The target is a DUF3836 domain-containing protein from an unclassified Dysgonomonas.

Target sequence: MKTYILTALIIAFLSVFSAQASNKGEIIYTNIEKTENGTIKEYILYNTITSQAIKKTTYSYDSDNNILSKIEYDWSSLYGWVNNQKHEYEYNDGLIIYVTHTRWDEKKNKWATRSEQMAYNYNTDGDFISTQKTNINNELITLR

Starting antibody Fv: VH: QVQLVQSGAEVKKPGASVKVSCKASGYDITRSLMHWVRQAPGQGLEWIGKIFPHLNFTHFNQKFEDRATLTVDRSTSTVYMELSSLRSEDTAVYYCAKLPRGSSDYWGQGTTVTVSS VL: DIQMTQSPSSLSASVGDRVTITCRTSGNINNKLAWYQQKPGKAPKLLIYNANNLADAVPSRFSGSGSGTDYTLTISSLQPEDFATYYCQHYYNSSPTFGGGTKVEIK

Backbone model:
Amino acid sequence: MKTYILTALIIAFLSVFSAQASNKGEIIYTNIEKTENGTIKEYILYNTITSQAIKKTTYSYDSDNNILSKIEYDWSSLYGWVNNQKHEYEYNDGLIIYVTHTRWDEKKNKWATRSEQMAYNYNTDGDFISTQKTNINNELITLR
Amino acid sequence: QVQLVQSGAEVKKPGASVKVSCKASGYDITRSLMHWVRQAPGQGLEWIGKIFPHLNFTHFNQKFEDRATLTVDRSTSTVYMELSSLRSEDTAVYYCAKLPRGSSDYWGQGTTVTVSS
Amino acid sequence: DIQMTQSPSSLSASVGDRVTITCRTSGNINNKLAWYQQKPGKAPKLLIYNANNLADAVPSRFSGSGSGTDYTLTISSLQPEDFATYYCQHYYNSSPTFGGGTKVEIK
Repeated sequence: MKTYILTALIIAFLSVFSAQASNKGEIIYTNIEKTENGTIKEYILYNTITSQAIKKTTYSYDSDNNILSKIEYDWSSLYGWVNNQKHEYEYNDGLIIYVTHTRWDEKKNKWATRSEQMAYNYNTDGDFISTQKTNINNELITLR
Repeated sequence: QVQLVQSGAEVKKPGASVKVSCKASGYDITRSLMHWVRQAPGQGLEWIGKIFPHLNFTHFNQKFEDRATLTVDRSTSTVYMELSSLRSEDTAVYYCAKLPRGSSDYWGQGTTVTVSS
Repeated sequence: DIQMTQSPSSLSASVGDRVTITCRTSGNINNKLAWYQQKPGKAPKLLIYNANNLADAVPSRFSGSGSGTDYTLTISSLQPEDFATYYCQHYYNSSPTFGGGTKVEIK
């Protein structure tokens, strides 16, 4: 969006595709894309009996292998992959400080304007003290 | 008093898996990250990964990401480290550790894992 | 990954000597650095945290200094019980790494 890094990136790209049975009649396809800026892992749950996809989960990681996001999709025979929900992760000094959960608003075809955020607080020794759950209005952030 | 007690020594063949336990006492295990560190004979300390037991949230050294699993049993206050597809170079002492960023640390006694044909 | 380069890899010194061990990092770690002591057959033990703060019950002859990418552990007057290997470690990000270690031998 507004960083020089995006314009100068050299992307080294490695895709790893595999399939693994998870339950009777279901199979998981795995695709892994590694770049110098991070990793994207994609898992597709597929029903071998109905020959249809069921759901997809995409994980995004930074170059330090921290998870940044988890996005879940449902399969629609009419629309293809439809967003369902996402979790976003923020860190301070290697400690998780925020997990933000947002649901997809199907009626408006966009991420919901309200998210649930879990904040994690630590003492100066890095020991976990408490959590605080809040609702966040993304309307001021997401648009415009 | 914080105490970390690990399971006993293991001898494994190449290609097998090992699961080392670390039982915590003297604190609520959900309050701290649990780290795993190994040390091959005559070698330095190597960080394997960590778990935040409250969330089952894990993070690994990329070297071990495909082979290591960390789990927690909160009812027994025990963290488990499993390493699969063992090789001879995985022969080491494995430690669990509470490594706060402050004035004190706690280490398990170490678990010797020997991988030989 | 932040690489930690420790030097020297080993040294020999006499009781009473001043000993200096260095740790260089591949990137700025903003003083998120710890020093550990490890004796043979034992788990490591924290000496210094946040580059220059003594851990609990650590003798005052141990001190840490430095900033940015260059850090130093000093033992002002080496004692017989200080025979050990010393490691630096960063905790600046989610993937803490250790230095290669410095073995201190008492003459």

All structures and changes in binding described here are computational predictions rather than measurements.

The first round makes two mutations, N to G at position L:30 and N to S at position L:93, and predicted binding is essentially unchanged. (H: and L: mark the antibody's heavy and light chains, each numbered sequentially; residues without a prefix belong to the target.) Position L:30, in CDR-L1, has no stable contact with the target in either form. In CDR-L3, L:N93 hydrogen-bonds to D64, whereas the shorter serine only grazes D64 and G94. That hydrogen bond therefore seems to contribute little, unless the other mutation offsets its loss. The starting sequence remains the working design.

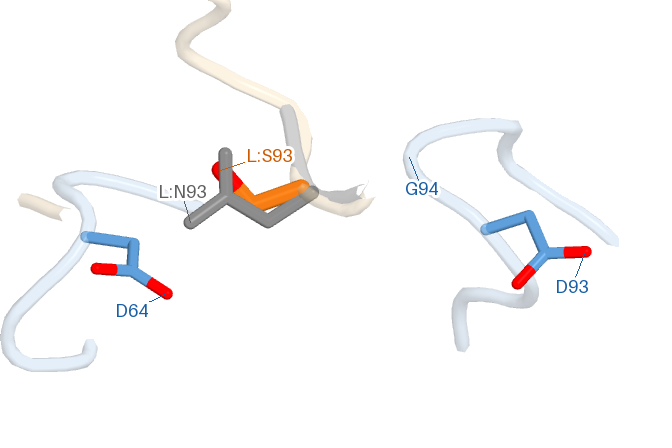
N to S at position L:93 beside target D64, D93 and G94, with the old side chain in gray, the new one in orange and the target residues in blue. Throughout, dashed lines are the polar contacts of just the one model drawn; some don't hold up in repeat predictions, and the text doesn't count them.

The second round combines L to I at position H:55 with F to L at position H:57, both in CDR-H2, and the pair ranks higher. H:I55 rests against Y120 as the leucine did. The ring of H:F57 lay against I67, Y89, Y91 and I96, and of these the smaller leucine keeps only I96. Nearby, H:H59 gains a hydrogen bond to N66, and the backbone of H:F60 gains one to N65. Less bulk may let this stretch of the heavy chain settle against the target loop, although the round does not separate the two mutations. Both enter the working design.

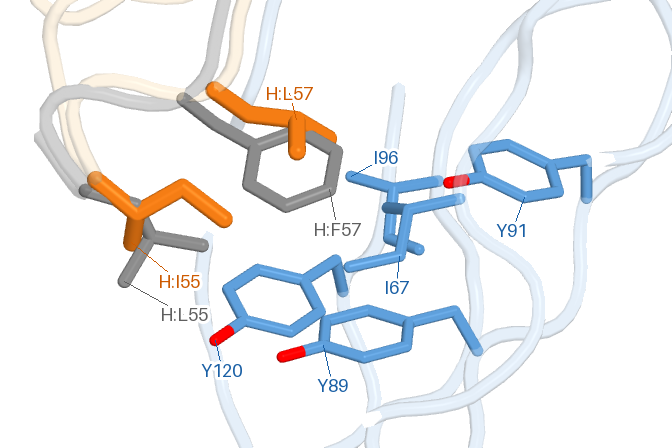
F to L at position H:57 and L to I at position H:55, with target I67, Y89, Y91, I96 and Y120.

In the third round, L to I at position H:57 is predicted to be harmful. The side chain exchanges its contact with I96 for one with Y89. Elsewhere, H:I55 picks up I96, H:R31 hydrogen-bonds to the backbone of I129 and H:R101 leans on D93, but these additions do not compensate. Leucine and isoleucine are alike in size and hydrophobicity, so shape is the likely cause: isoleucine branches closer to the backbone and may fit this patch less comfortably. H:L57 stays.

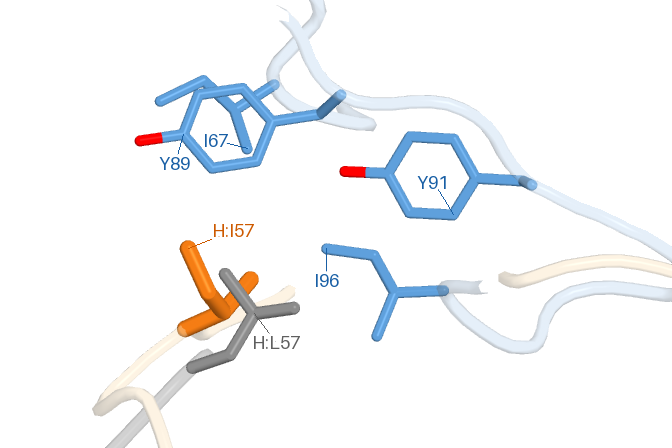
L to I at position H:57, with target I67, Y89, Y91 and I96.

The fourth round changes S to D at position L:94, in CDR-L3, and predicted binding is reduced. The serine hydrogen-bonds to N66. The aspartate cannot be placed reliably in the modelled complex, so there are no new contacts to explain the result. A charged carboxylate may simply be a poor substitute for a small, neutral hydroxyl that can donate a hydrogen bond as well as accept one. The serine is retained.

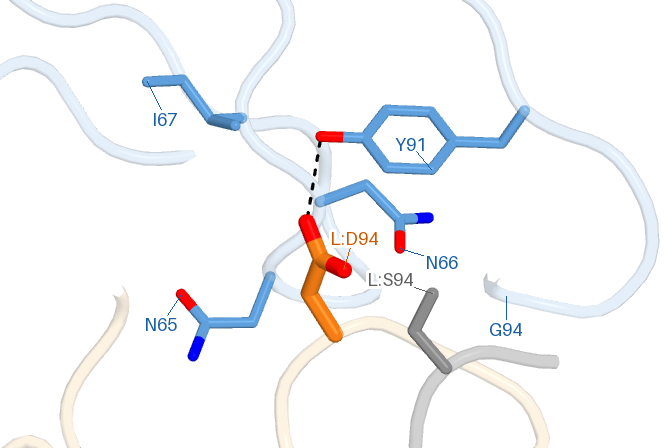
S to D at position L:94, with target N65, N66, I67, Y91 and G94.

The fifth round pairs I to F at position H:29 with N to G at position L:93, a combination predicted to be beneficial. Position H:29, in CDR-H1, makes no lasting target contact before or after, so any effect it has is presumably indirect. In the working design L:N93 only brushes D64 and G94, whereas the glycine forms a hydrogen bond from its backbone to target D93. H:R101 also gains a salt bridge to D93, H:R31 comes to lie against F128, and H:L57 reaches Y89. The hydrogen bonds from H:H59 to N66 and from L:S95 to the D64 backbone are lost. Glycine's conformational freedom may let CDR-L3 approach D93 in a way that asparagine and serine do not, but the benefit can be assigned only to the pair. Both mutations are carried forward.

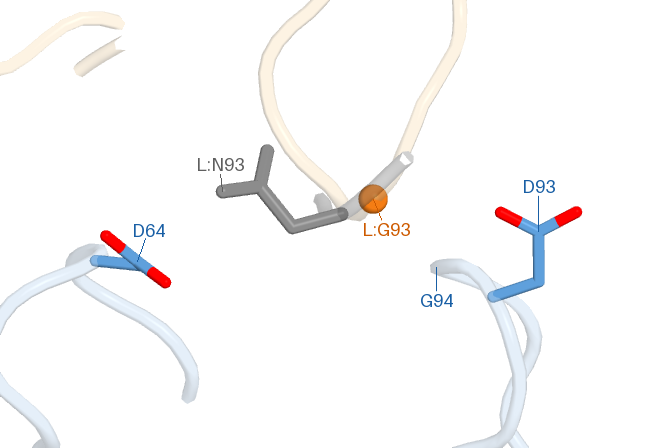
N to G at position L:93, with target D64, D93 and G94.

With L to Y at position H:57, in the sixth round, the design ranks far lower. Leucine touches Y89 and I96, while tyrosine keeps I96 and trades Y89 for Y91. This modest rearrangement hardly accounts for so large a penalty. Plausibly the rigid ring and its polar hydroxyl are hard to accommodate here, which would agree with the improvement seen when H:F57 was replaced. The working design keeps leucine.

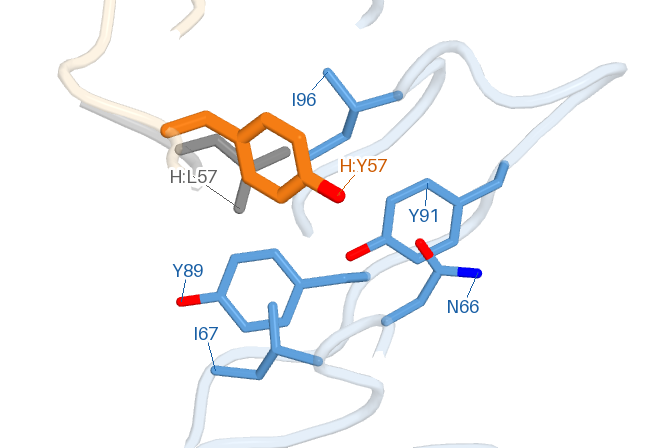
L to Y at position H:57, with target N66, I67, Y89, Y91 and I96.

The seventh round introduces L to Q at position H:33 and R to Q at position H:101, and together they are predicted to be deleterious. In CDR-H1, H:Q33 lies against target L95 much as the leucine did. In CDR-H3, H:Q101 preserves the arginine's packing against L95 and G126 but loses both the salt bridge to D93 and the hydrogen bond to its backbone. H:L57 also leaves Y89, and H:Q62 loses a hydrogen bond to the S63 backbone, while L:S95 recovers its bond to the D64 backbone. Removing a positive charge beside D93 is the most evident explanation, though it is not tested alone. Neither mutation is kept.

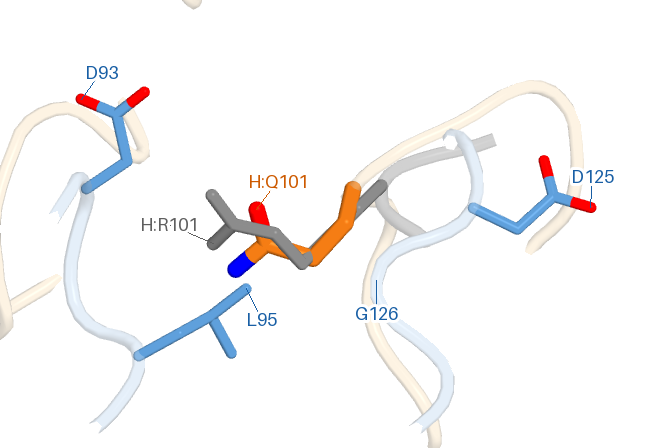
R to Q at position H:101, with target D93, L95, D125 and G126.

In the eighth round, R to H at position H:31 accompanies L to F at position H:57, and predicted binding is greatly reduced. H:R31, in CDR-H1, pairs its backbone with that of F128, makes further hydrogen bonds to the backbones of F128 and I129, and rests against F128. Histidine retains only the packing. The restored H:F57 touches I67 instead of Y89 and I96, and H:Q62 again loses its bond to S63. Both the lost hydrogen bonds and the return of a ring at H:57 could contribute. The working design is left as it was.

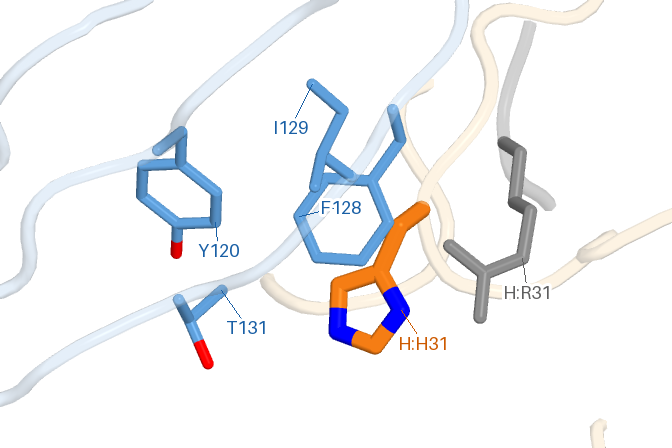
R to H at position H:31, with target Y120, F128, I129 and T131.

The ninth round makes K to G at position L:32 and G to P at position L:93, and the variant ranks lower. L:K32, in CDR-L1, forms a salt bridge with target D93, whereas glycine has no persistent contact. Proline, which has a constrained backbone and no amide hydrogen, gives up the bond from L:G93 to D93 and merely skims G94. H:R101 loses its salt bridge to D93 as well. These losses converge on the same aspartate, suggesting that it is an important anchor for both chains. Both mutations are discarded.

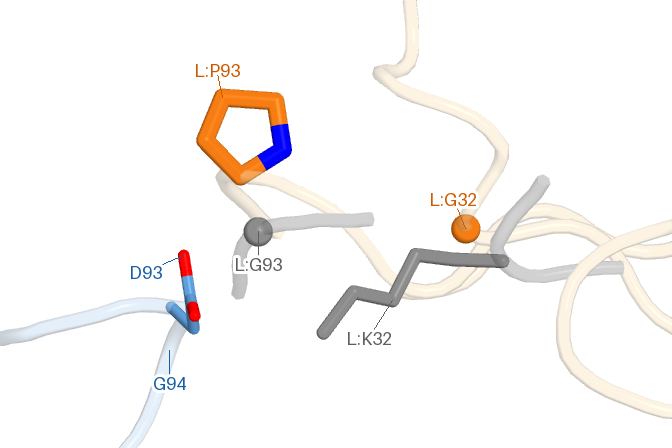
G to P at position L:93 and K to G at position L:32, with target D93 and G94.

The tenth round, L to K at position H:57 with S to N at position L:95, is predicted to be strongly harmful. Beforehand, H:L57 sits against Y89 and I96, and L:S95, in CDR-L3, has only a glancing contact with D64. The prediction gives no dependable placement for either new residue, so the contacts cannot identify the cause. On chemical grounds, a lysine charge would be expected to be costly against a largely hydrophobic patch. The pair is not adopted.

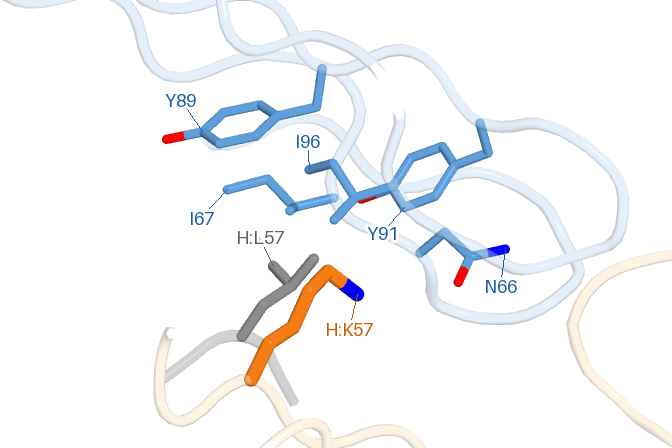
L to K at position H:57, with target N66, I67, Y89, Y91 and I96.

In the eleventh round, R to F at position H:101 and Y to G at position L:92 give a design that ranks much lower. The phenylalanine lies against D93, L95, D125 and G126, and H:F52 gains contact with Y120, but the arginine's salt bridge and hydrogen bond to D93 disappear. Position L:92, in CDR-L3, scarcely reaches D93 as either residue, although losing its ring could affect the loop itself. As with glutamine at H:101, packing seems unable to replace polar interactions among these acidic loops. H:R101 and L:Y92 remain.

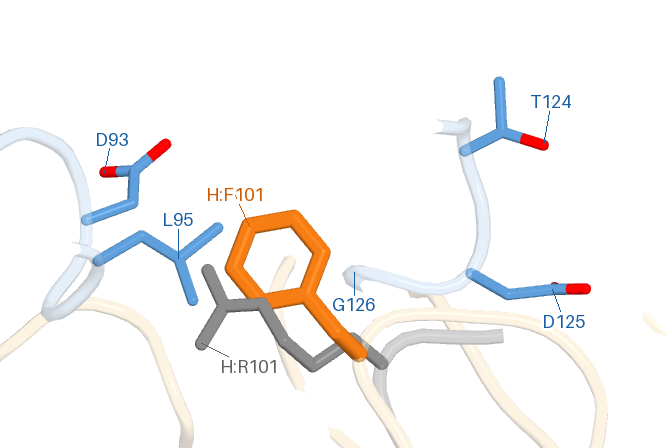
R to F at position H:101, with target D93, L95, T124, D125 and G126.

The twelfth round changes L to N at position H:33, and predicted binding is improved. The leucine packed against target L95, which the asparagine hardly touches. The gains appear at neighbouring residues: H:S32 presses against D127, H:F52 meets Y120, and H:H54 forms a hydrogen bond to Y120 as H:I55 withdraws from it. Because this mutation is made alone, the benefit belongs to it. A smaller side chain may allow CDR-H1 and CDR-H2 to seat more favorably, whereas the longer glutamine tried earlier stayed against L95. H:N33 joins the working design.

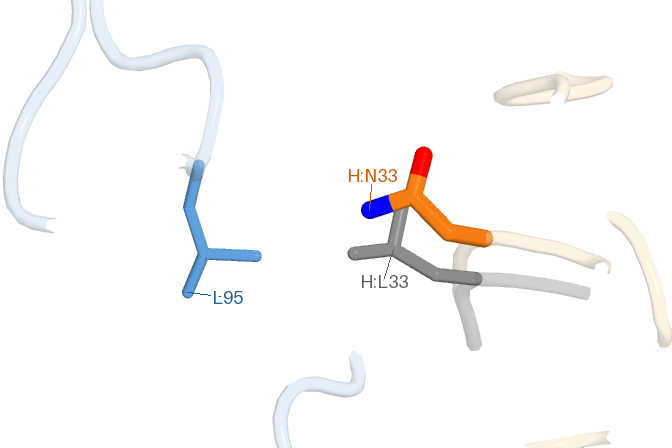
L to N at position H:33, with target L95.

The thirteenth round couples T to I at position H:58 with D to N at position H:105, and the result is predicted to be neutral. These positions, in CDR-H2 and CDR-H3 respectively, have no consistent target contact before or after. New hydrogen bonds join H:K98 to the D125 backbone, the H:G102 backbone to that of T124, and the H:S104 backbone to D125. The contacts do not explain why these bonds bring no net benefit. The working design takes neither mutation.

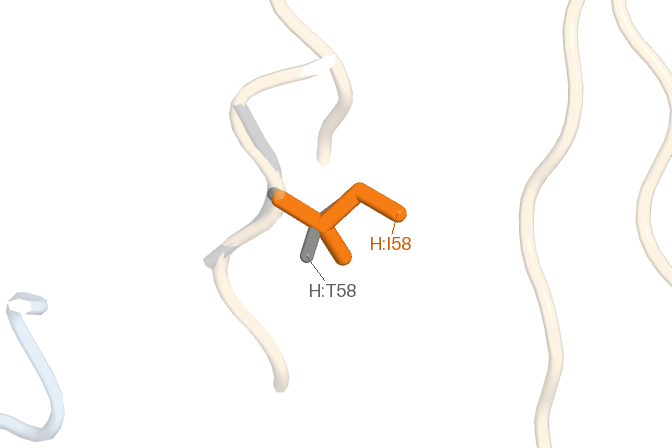
T to I at position H:58, with no target residue close enough to be drawn.

In the fourteenth round, H to F at position H:54, in CDR-H2, is predicted to be deleterious. Both rings lie against Y120 and F128, but only histidine can hydrogen-bond to Y120 through its side chain. With phenylalanine, H:S32 loses its hydrogen bond and packing with D127, and H:I55 replaces H:F52 against Y120. Much of the arrangement that arrived with H:N33 is thus undone, suggesting that the polar ring helps hold it in place. The histidine is kept.

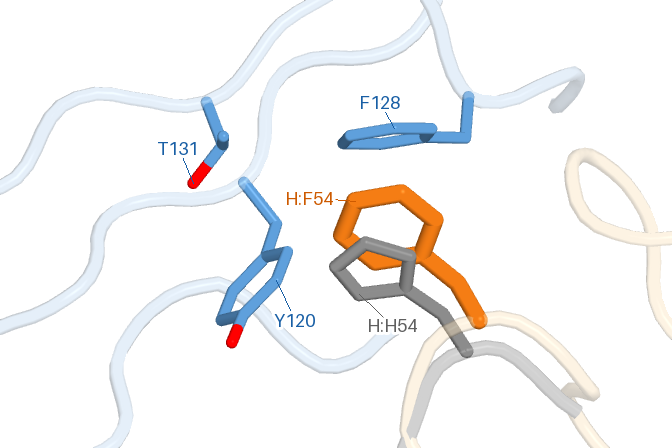
H to F at position H:54, with target Y120, F128 and T131.

The fifteenth round makes R to K at position H:101 and G to R at position H:102, both in CDR-H3, and predicted binding is sharply reduced. Lysine keeps the hydrogen bond to the D93 backbone and the packing against L95, D125 and G126, but despite its charge it does not form the salt bridge. Where H:G102 lightly touched T124 and D125, arginine packs against both, with a hydrogen bond to T124 and a salt bridge to D125. Meanwhile H:S32 loses its hold on D127, and H:I55 again replaces H:F52 at Y120. Lysine may lack the reach and geometry of arginine, and bulk at H:102 may displace neighbouring loops, but the two effects cannot be separated. Neither mutation is carried forward.

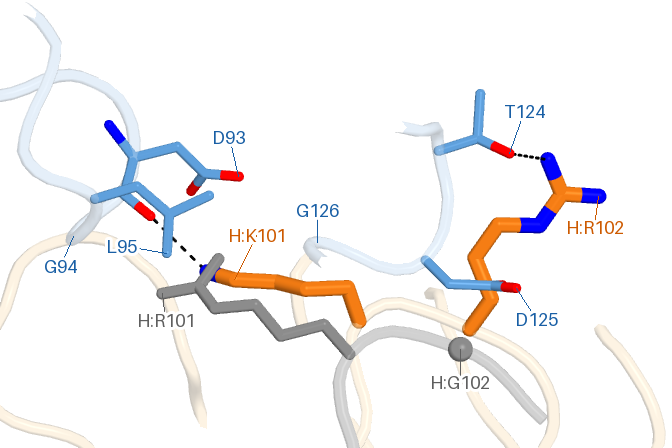
R to K at position H:101 and G to R at position H:102, with target D93, G94, L95, T124, D125 and G126.

The best design overall is the working design reached in the twelfth round, which ranks far higher than the start and has a confidently predicted interface. It carries I to F at position H:29, L to N at position H:33, L to I at position H:55, F to L at position H:57 and N to G at position L:93.

Final design: VH: QVQLVQSGAEVKKPGASVKVSCKASGYDFTRSNMHWVRQAPGQGLEWIGKIFPHINLTHFNQKFEDRATLTVDRSTSTVYMELSSLRSEDTAVYYCAKLPRGSSDYWGQGTTVTVSS VL: DIQMTQSPSSLSASVGDRVTITCRTSGNINNKLAWYQQKPGKAPKLLIYNANNLADAVPSRFSGSGSGTDYTLTISSLQPEDFATYYCQHYYGSSPTFGGGTKVEIK

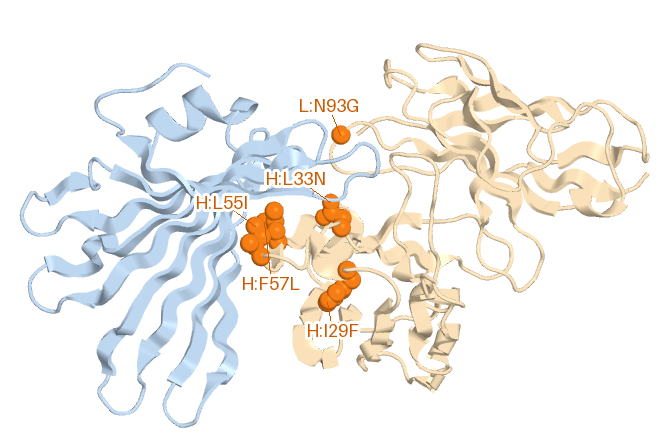
The whole final complex, with the target in pale blue, the antibody in pale orange and the side chains that differ from the start as orange spheres.

Taken together, the predictions favor a binder that surrounds target D93 with positive charges and hydrogen-bond donors: arginine at H:101, lysine at L:32 and the backbone of a glycine at L:93. Variants with glutamine, phenylalanine or even lysine at H:101 all rank lower, as does the one with glycine at L:32 and proline at L:93, although each of these results comes from a pair of mutations. Against the hydrophobic patch of I67, Y89 and I96, the preferred residue at H:57 is leucine. Isoleucine and especially tyrosine are predicted to be harmful on their own, and phenylalanine and lysine fare poorly in combination.

Around Y120, D127 and F128, the predictions favor hydrogen bonding combined with aromatic packing. H:R31 bonds to the F128 backbone, H:S32 and H:K98 engage D127, and H:F52 and H:H54 lie against Y120 and F128. Histidine is preferred to phenylalanine at H:54, and asparagine to leucine at H:33. Along the loop from S63 to N66, the modelled interface relies on polar contacts from H:H59, the adjoining framework and L:S94, where serine is preferred to aspartate. Beyond that loop, H:E65 and H:D66 form salt bridges with K34, and H:K50 bonds to the G94 backbone, though these positions are untested. The changes to avoid are those that weaken the polar contacts to D93 or put a ring at H:57. Added contacts alone are a poor guide, since each predicted improvement includes a smaller side chain at the interface, accompanied by new contacts elsewhere.